# Tuning a minibinder against a YdhG-like protein

The target, a YdhG-like domain-containing protein from Cytophagales: MYLSQIRVASLPPNIVGMKTLDNFYASLPDATQSCLLALRDLILAQSERLTPAWKWNTPFFDYKGRYLFYLSARHKKLDCPYIGVVNGNEFDHPALTLGNRAQIKIMFINPEEDLPVEQITEVLQLAMAQRDQPNSRT

The starting 75-residue minibinder: QNLSEREIRIELDGGSTVSAYVMKNDDDPEVVDAFLEFRRSDGTVDHDVLKVPRDISEKKLRRIVREAAEKFLKR

Co-folded model of the target and the binder:
């Protein structure tokens, strides 16, 4: 059975931060936990240059050493998970919303449905492609 | 990891806080990123980033960070 083959001992360096990150996921209610673990796996599958990190009390994902994505277990008003996209103000996608933020855009995820893998993948790939450009304003 | 040059923490009405961590902006040396952590009294956390001038005064930075948090958390 696949689901538990990813073990703490096989995770990247920064063992203390990675144990805290594992405890964060393990403490979530079942449906939310399953959703965020699936999102984590989907994010990490996009590129070998994505690495998980525990930053600012949040599961972050660094792309080429710079933070780019994060997961939230619960939006305050909608009570659902979301993906945070740090460079979200640099591109548009119909699944991303700025709301009352200045820069970060978020994508809401319904934990009771199958993941919208194609939309999520589009968002993740756009964000990484934007980060890979030296300066899109030139 | 993301070591900040300056860290600011502001207590808000109702028991919420905002923290700002100042970091270099990789794209523009005259700008820094203020990475924000919005923490509510129930422990929920949300984030944003502000771009501010590198030479911003602490007084002005605290005002901008407080205003961003009040906008995000209330209206």
């Amino acid at each position: 059975m696949y689901l538990s083959q990813i073990r703490v001992a096989s995770l990247p360096p920064n063992i203390v931060g990675m144990k805290t990150l594992d405890n964060f996921y393990a403490s979530l209610p079942d449906a939310t936990q399953s959703c965020l673990l699936a999102l984590r796996d989907l994010i990490l599958a996009q590129s070998e240059r994505l690495t998980p990190a525990w930053k600012w009390n949040t599961p972050f994902f660094d792309y080429k050493g710079r933070y780019l994505f994060y997961l939230s277990a619960r939006h305050k008003k909608l009570d659902c998970p979301y993906i945070g996209v740090v460079n979200g103000n640099e591109f548009d996608h119909p699944a991303l919303t700025l709301g009352n933020r200045a820069q970060i855009k978020i994508m809401f995820i319904n934990p009771e449905e199958d993941l919208p893998v194609e939309q999520i993948t589009e968002v993740l790939q756009l964000a990484m492609a934007q980060r890979d450009q030296p300066n899109s304003r030139t | 990891q993301n070591l900040s040059e300056r860290e600011i923490r502001i207590e808000l009405d109702g028991g919420s806080t905002v923290s700002a961590y100042v970091m270099k902006n990789d794209d523009d040396p005259e700008v820094v990123d203020a990475f924000l952590e919005f923490r509510r009294s129930d422990g929920t956390v949300d984030h944003d980033v502000l771009k501010v001038p590198r030479d911003i005064s602490e007084k002005k930075l605290r005002r901008i960070v407080r205003e961003a948090a009040e906008k995000f958390l209330k209206r």

The target's site includes strand residues Thr58, Phe60, Tyr67, Tyr70 and Tyr82, and loop residues Trp56, Lys76 and Asn100 through Ile104. The binder faces it mainly with its strands and the end of its helix.

Every structure and outcome here is a computer prediction, with nothing measured. Each step changes binder residues in the parent sequence, the best design so far, and is compared with it.

## Step 1

Q: What do Asp33 to Arg, Phe35 to Leu and Asp48 to Asn do? In strand 3, Asp33 grazes target Tyr67, and Phe35 packs against target Trp56, Phe60 and Tyr67. In strand 4, Asp48 rests on target Arg101 and Ala102 and hydrogen-bonds to the backbone of Ala102, Gln103 and Ile104.

A: The variant is a much poorer predicted binder, with no reliable docked position. Losing a carboxylate suited to backbone NH groups may matter, but the three changes cannot be separated.

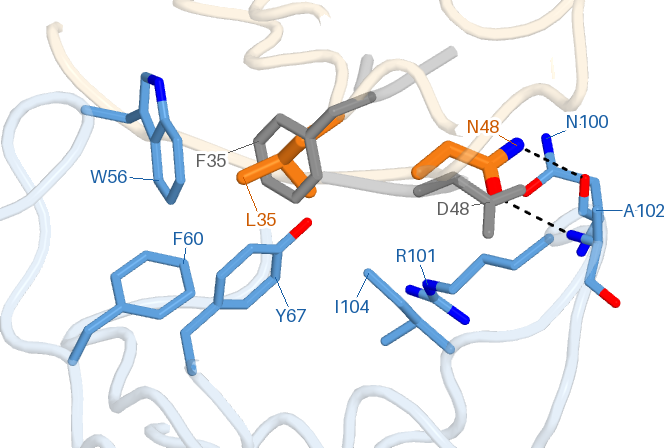
Asp48 to Asn and Phe35 to Leu near target Trp56, Phe60 and Arg101, with old side chains gray, new ones orange and target residues blue. Throughout, dashed lines are the polar contacts of just the one model drawn; the discussion ignores those that don't recur across predictions.

## Step 2

Q: What about Met23 to Phe, Phe35 to Val and His47 to Ala? Met23, in strand 2, shares target Trp56 and Tyr67 with Phe35. His47, in strand 4, hydrogen-bonds to target Thr58, touches Tyr70 and bonds through its backbone to Arg101.

A: Together they make a much poorer predicted binder. Position 23 loses target Tyr67, position 35 loses Phe60 and position 47 loses Thr58, suggesting that the aromatic patch is less well covered.

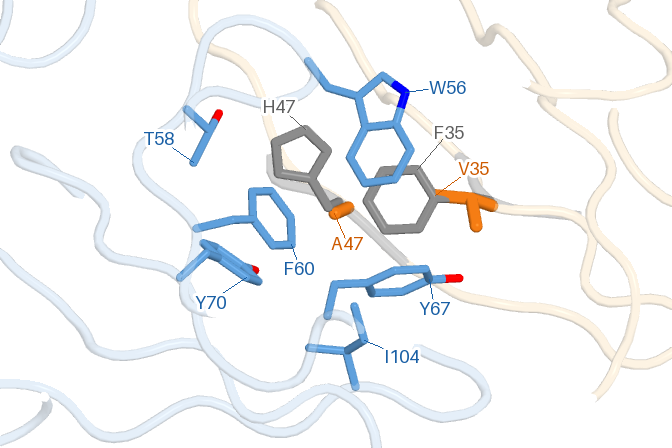
His47 to Ala and Phe35 to Val beside target Thr58, Phe60 and Tyr70.

## Step 3

Q: How does Phe72 to Tyr fare? This helix residue lies against target Asn100 and Arg101.

A: It gives a poorer predicted binder. Tyr72 keeps target Arg101 but leaves Asn100, perhaps because the added hydroxyl shifts the ring.

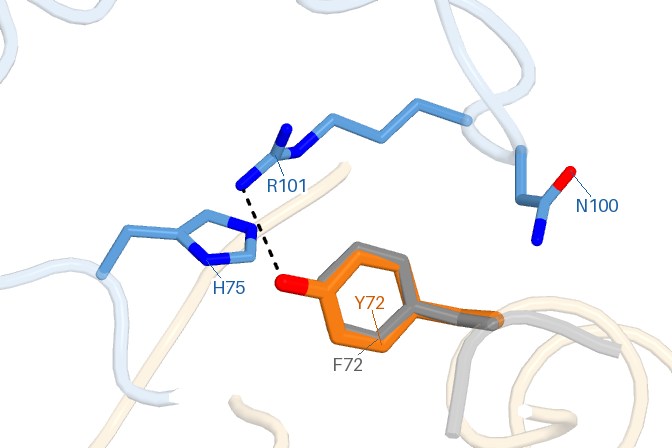
Phe72 to Tyr near target Asn100 and Arg101.

## Step 4

Q: What follows from Asn2 to Asp, Asp42 to Thr and Asp48 to Tyr? In the loops, Asn2 touches target Trp56 and Asp42 forms a salt bridge with target Lys76. Asp48 holds the target's 102–104 backbone.

A: The result is a much poorer predicted binder whose placement is uncertain. A bulky ring probably cannot replace Asp48's bonds, though the other changes may contribute.

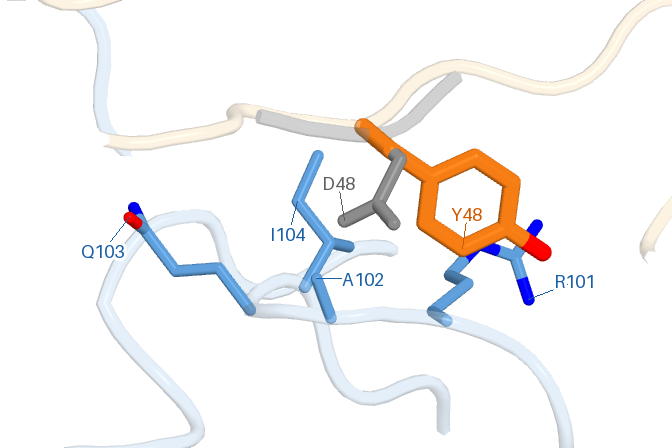
Asp48 to Tyr, laid onto the parent's pose, beside target Arg101 through Ile104.

## Step 5

Q: And Asp42 to Glu, Asp48 to Glu and Lys71 to Leu? The aspartates engage target Lys76 and the 101–104 loop, respectively. In the helix, Lys71's backbone bonds to target Asn100.

A: This is a much poorer predicted binder. Glu48 keeps the old contacts, but the salt bridge to target Lys76 goes, as do the bond and Phe72's packing at target Asn100. Those losses, or strain from the longer Glu48, could be responsible.

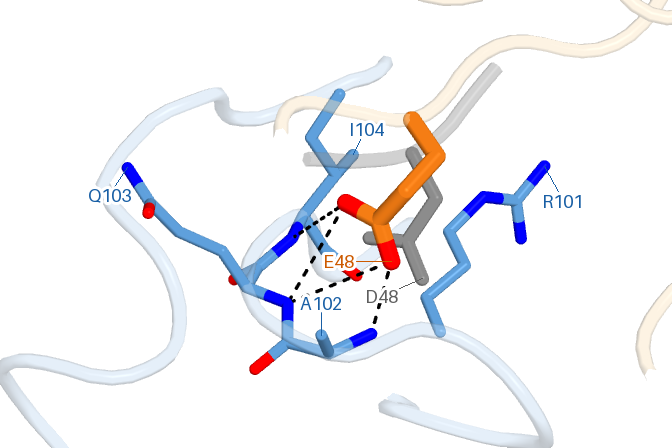
Asp48 to Glu against target Arg101 through Ile104.

## Step 6

Q: What happens with Glu37 to Asp, Lys71 to Arg and Arg75 to Lys? Glu37, in strand 3, brushes target Trp56. Lys71 bonds to target Asn100, which the terminal Arg75 only skims.

A: Predicted binding is about the same, and the parent stays. The pose shifts, and Lys75 settles against target Asn100 as position 71 loses its bond, possibly an even trade.

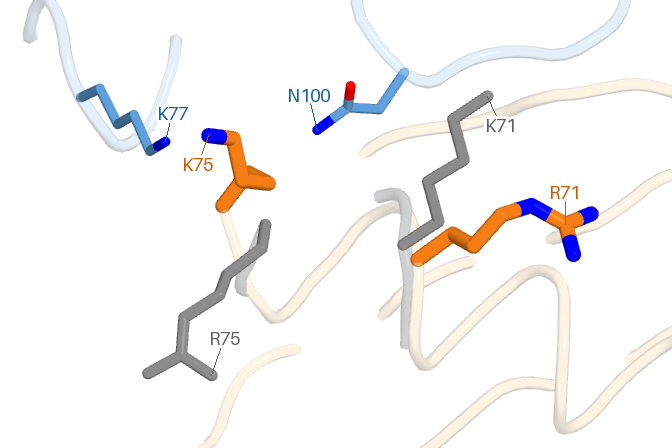
Arg75 to Lys and Lys71 to Arg near target Lys77 and Asn100.

## Step 7

Q: Does Asp27 to Asn matter? This loop residue has only glancing contact with target Arg66.

A: The variant is neither a better nor a poorer predicted binder. Asn27 touches target Ser136 and bonds to its backbone, but this contact with the target's tail apparently adds little.

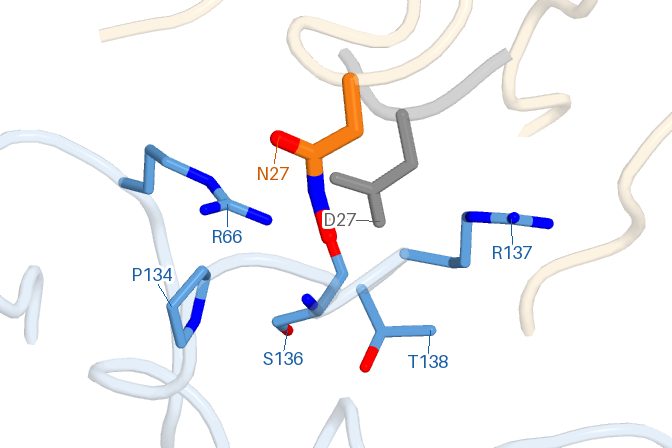
Asp27 to Asn near target Arg66 and Ser136.

## Step 8

Q: How do Val45 to His, His47 to Asn and Lys71 to Leu fare? Val45, in strand 4, grazes target Tyr82. His47 contacts target Thr58, Tyr70 and Arg101, and Lys71 bonds to target Asn100.

A: A much poorer predicted binder results. His45 gains hydrogen bonds to target Ser72, Arg74 and Tyr82, and Asn47 to Tyr70. However, position 47 loses target Thr58 and Arg101, Asp46 loses Tyr82, and Leu71 leaves Asn100. The new bonds seem not to repay these losses.

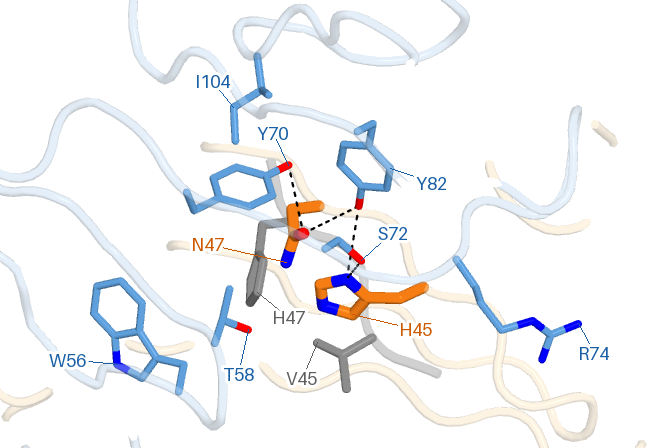
His47 to Asn and Val45 to His among target Thr58, Tyr70, Ser72 and Tyr82.

## Step 9

Q: What of Arg39 to Glu, Asp46 to Met and Asp48 to Ser? Arg39, in strand 3, has no lasting target contact. Asp46, in strand 4, bonds to target Tyr82 and pairs with Arg101, while Asp48 holds the 102–104 backbone.

A: They yield a much poorer predicted binder that cannot be placed reliably. Removing both carboxylates around target Arg101 is a plausible cause.

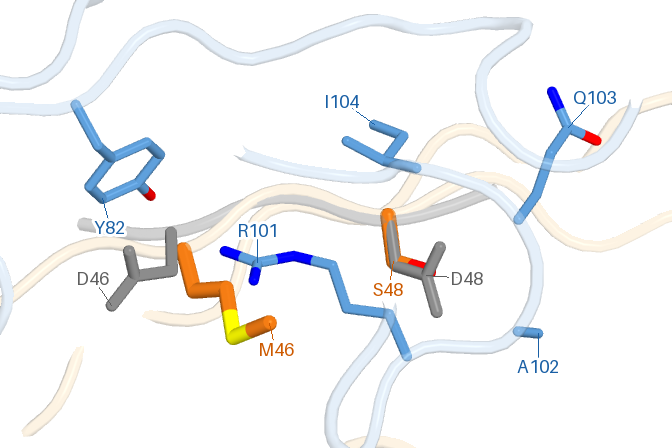
Asp48 to Ser and Asp46 to Met, laid onto the parent's pose, near target Tyr82 and Arg101.

## Step 10

Q: What does Met23 to Arg do? The methionine rests on target Trp56 and Tyr67.

A: Predicted binding hardly moves, and the parent is kept. Arg23 only brushes target Trp56, so the methionine's packing seems dispensable.

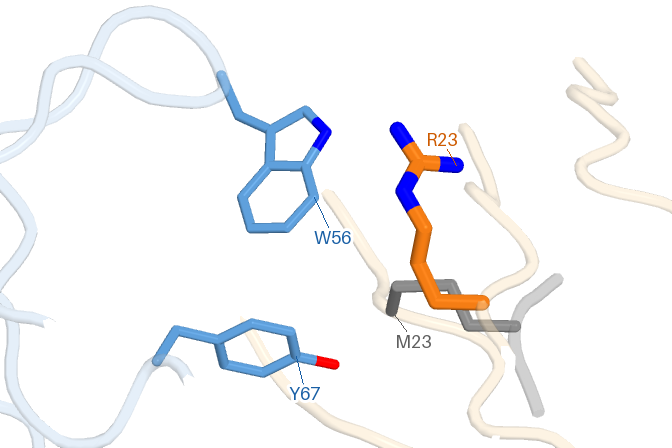
Met23 to Arg beside target Trp56 and Tyr67.

## Step 11

Q: What about Asp48 to Arg alone? The aspartate sits against target Arg101 and bonds to the 102–104 backbone.

A: This single change makes a much poorer predicted binder, without a dependable pose. Arginine's side chain cannot accept hydrogen bonds from backbone NH groups and brings positive charge near target Arg101, both likely costs.

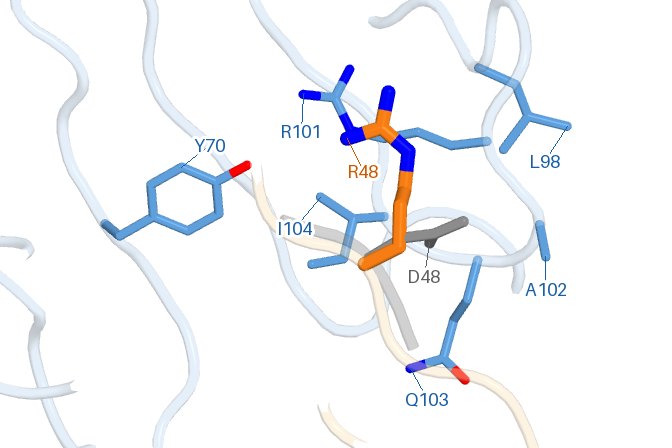
Asp48 to Arg, laid onto the parent's pose, beside target Arg101 through Ile104.

## Step 12

Q: And Arg39 to Tyr, Leu50 to Asp and Phe72 to Tyr? Arg39 makes no regular target contact, Leu50 in strand 4 skims target Ala102, and Phe72 lies on target Asn100 and Arg101.

A: The combination is a much poorer predicted binder. Tyr72 trades target Asn100 for Lys76, while Tyr39 and Asp50 hardly reach the target. Contacts explain little here; a charge replacing Leu50 may disturb the binder's own packing.

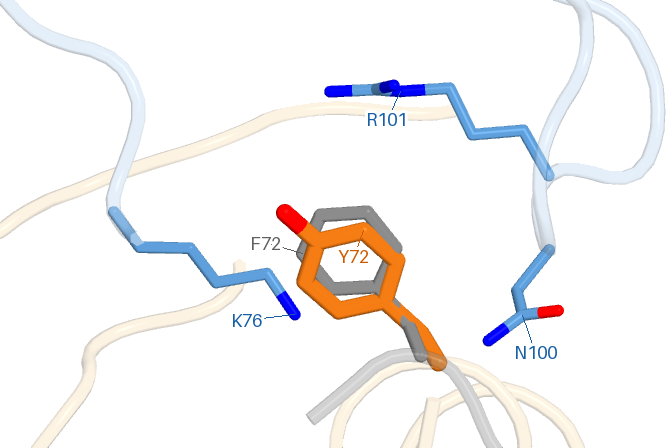
Phe72 to Tyr near target Lys76, Asn100 and Arg101.

## Step 13

Q: How does Asn25 to Ala fare? This loop residue has no lasting contact with the target.

A: It gives a better predicted binder and becomes the parent sequence. Ala25 makes no steady contact either, and binder Lys51 loses its bond to target Gln103, so the contacts do not explain the gain.

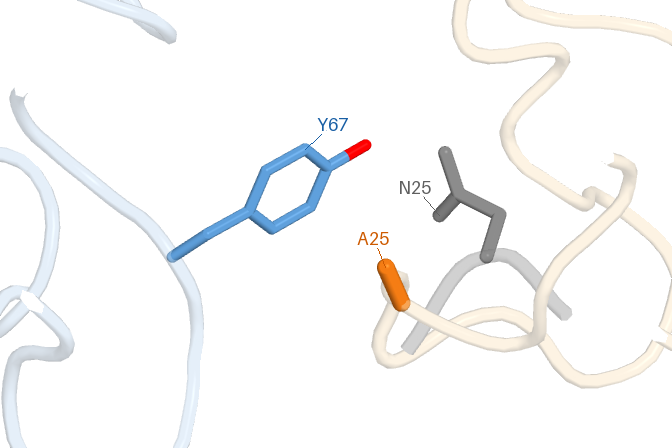
Asn25 to Ala, with target Tyr67.

## Step 14

Q: What comes of Glu37 to Ser, Arg40 to Asp and Leu50 to Phe? Glu37 grazes target Trp56 and Asn57, Arg40 in strand 3 lies against target Lys76, and Leu50 skims target Ala102.

A: The variant is a poorer predicted binder. Asp40 pairs with target Lys76 and Phe50 packs on Ala102, but the pose shifts. Asp42 switches from target Lys76 to Arg74, and Lys71 and Phe72 leave target Asn100, which may offset the gains.

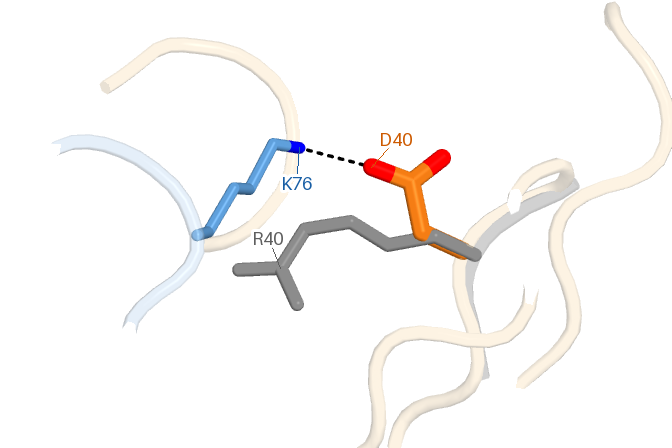
Arg40 to Asp beside target Lys76, with the old binder laid onto the new pose.

## Step 15

Q: What about Phe35 to Leu, His47 to Phe and Phe72 to Val? Phe35 covers target Trp56, Phe60 and Tyr67; His47 meets target Thr58, Tyr70 and Arg101; Phe72 touches target Asn100 and Arg101.

A: Predicted binding stays level, so none is carried forward. Phe47 packs against target Trp56, Thr58, Phe60 and Tyr70, while Leu35 loses Phe60 and Val72 loses Arg101. Gains and losses may cancel.

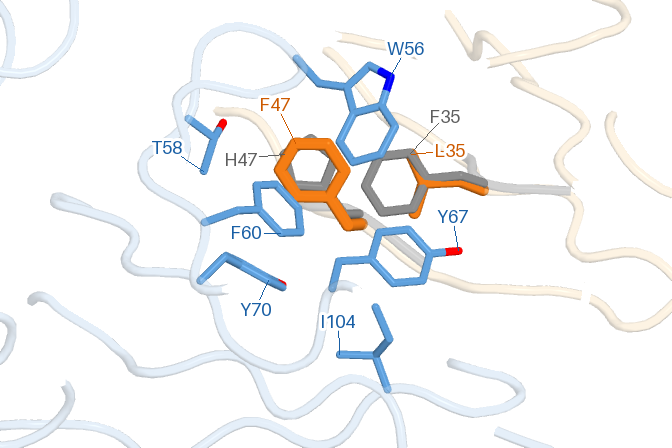
His47 to Phe and Phe35 to Leu among target Trp56, Phe60, Tyr67 and Tyr70.

## Step 16

Q: What do Asp26 to Val, His47 to Phe and Lys74 to Ala do? In the loops, Asp26 brushes target Arg66 and Lys74's backbone bonds to target Asn100. His47 again meets target Thr58, Tyr70 and Arg101.

A: They make a better predicted binder, and all three enter the parent sequence. Val26 and Ala74 have no steady target contact. Phe47 keeps the backbone bond to target Arg101 and packs against Trp56, Thr58, Phe60 and Tyr70. A nonpolar ring plausibly suits this aromatic patch, though its contribution is not isolated.

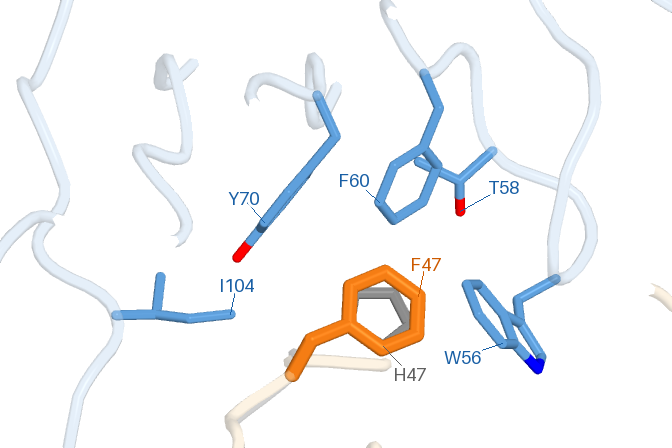
His47 to Phe among target Trp56, Thr58, Phe60 and Tyr70.

## Step 17

Q: What follows from Asn2 to Asp, Phe35 to Leu and Arg40 to Asn? Asn2 now grazes target Lys55, Phe35 covers target Trp56, Phe60 and Tyr67, and Arg40 sits against the like-charged target Lys76.

A: Predicted binding is essentially unchanged, and the parent stands. Asp2 pairs with target Lys55 but nears Asp62, and Asn40 removes the like-charge pairing. Leu35 loses target Phe60 and Phe72 loses Asn100, perhaps evening things out.

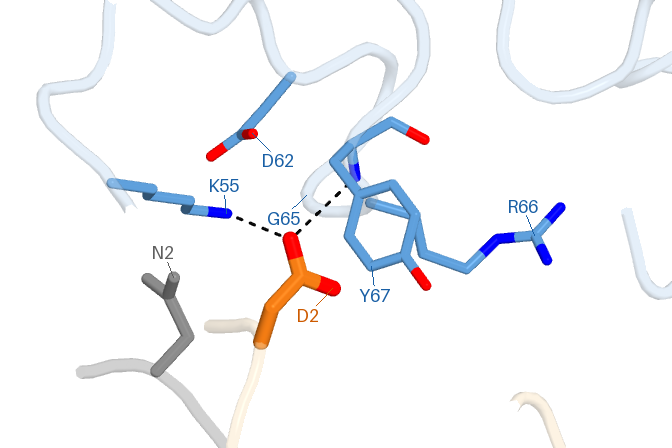
Asn2 to Asp near target Lys55, Asp62 and Tyr67, with the old binder laid onto the new pose.

## Step 18

Q: How do Ile8 to Thr, Phe35 to Ile and Asp48 to Arg fare? Ile8, in strand 1, has no regular target contact. Phe35 covers the aromatic patch, and Asp48 holds the target's 102–104 backbone.

A: The outcome is a much poorer predicted binder. Ile35 loses target Phe60. Arg48 bonds to target Asn100 but abandons the 102–104 backbone and crowds Arg101, which Phe47 and Phe72 both leave. Given step 11, Arg48 is probably the main cause.

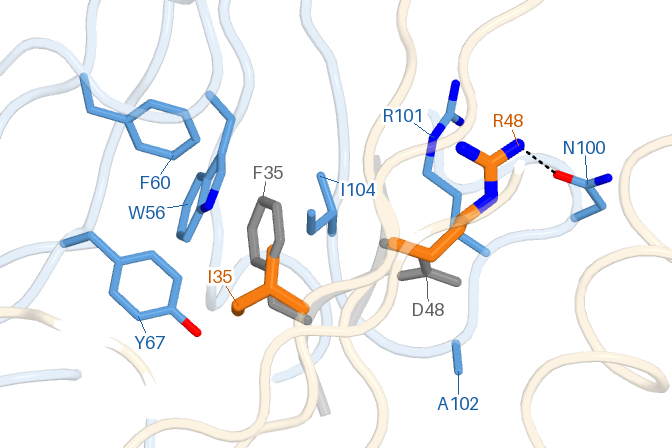
Asp48 to Arg and Phe35 to Ile near target Phe60, Asn100 and Arg101.

## What does this target want?

The best design comes from step 16 and carries Asn25 to Ala, Asp26 to Val, His47 to Phe and Lys74 to Ala. It is a much better predicted binder than the start, with a confidently modelled interface.

Its sequence: QNLSEREIRIELDGGSTVSAYVMKAVDDPEVVDAFLEFRRSDGTVDFDVLKVPRDISEKKLRRIVREAAEKFLAR

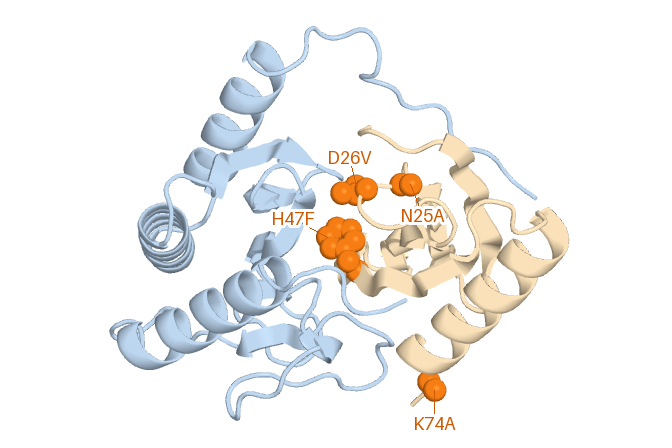
The final complex, with the target pale blue, the binder pale orange and the changed side chains as orange spheres.

The predictions favor a binder whose strand 4 carries the interface. Asp48 supplies a short carboxylate for the backbone of target Ala102 through Ile104. Every variant replacing it is a much poorer predicted binder, although only arginine is tried alone. Asp46 offers an acid to target Tyr82 and Arg101, and Val49 adds nonpolar packing against target Gln103 and Ile104.

For the target's aromatic patch, the predictions favor rings: Phe47 and Phe35, with Tyr21 against target Trp56. Leucine appears tolerable at binder position 35 in some combinations, and Met23 can give way to arginine. Against target Asn100 and Arg101, binder position 72 does better with phenylalanine than tyrosine. Alanine is favored over asparagine at position 25, for reasons the contacts leave open.

The predictions argue against positive charge at binder position 48, small side chains at 47 (tried only in combination), and new hydrogen bonds or salt bridges that come at the expense of the existing hold on the target's 100–104 loop.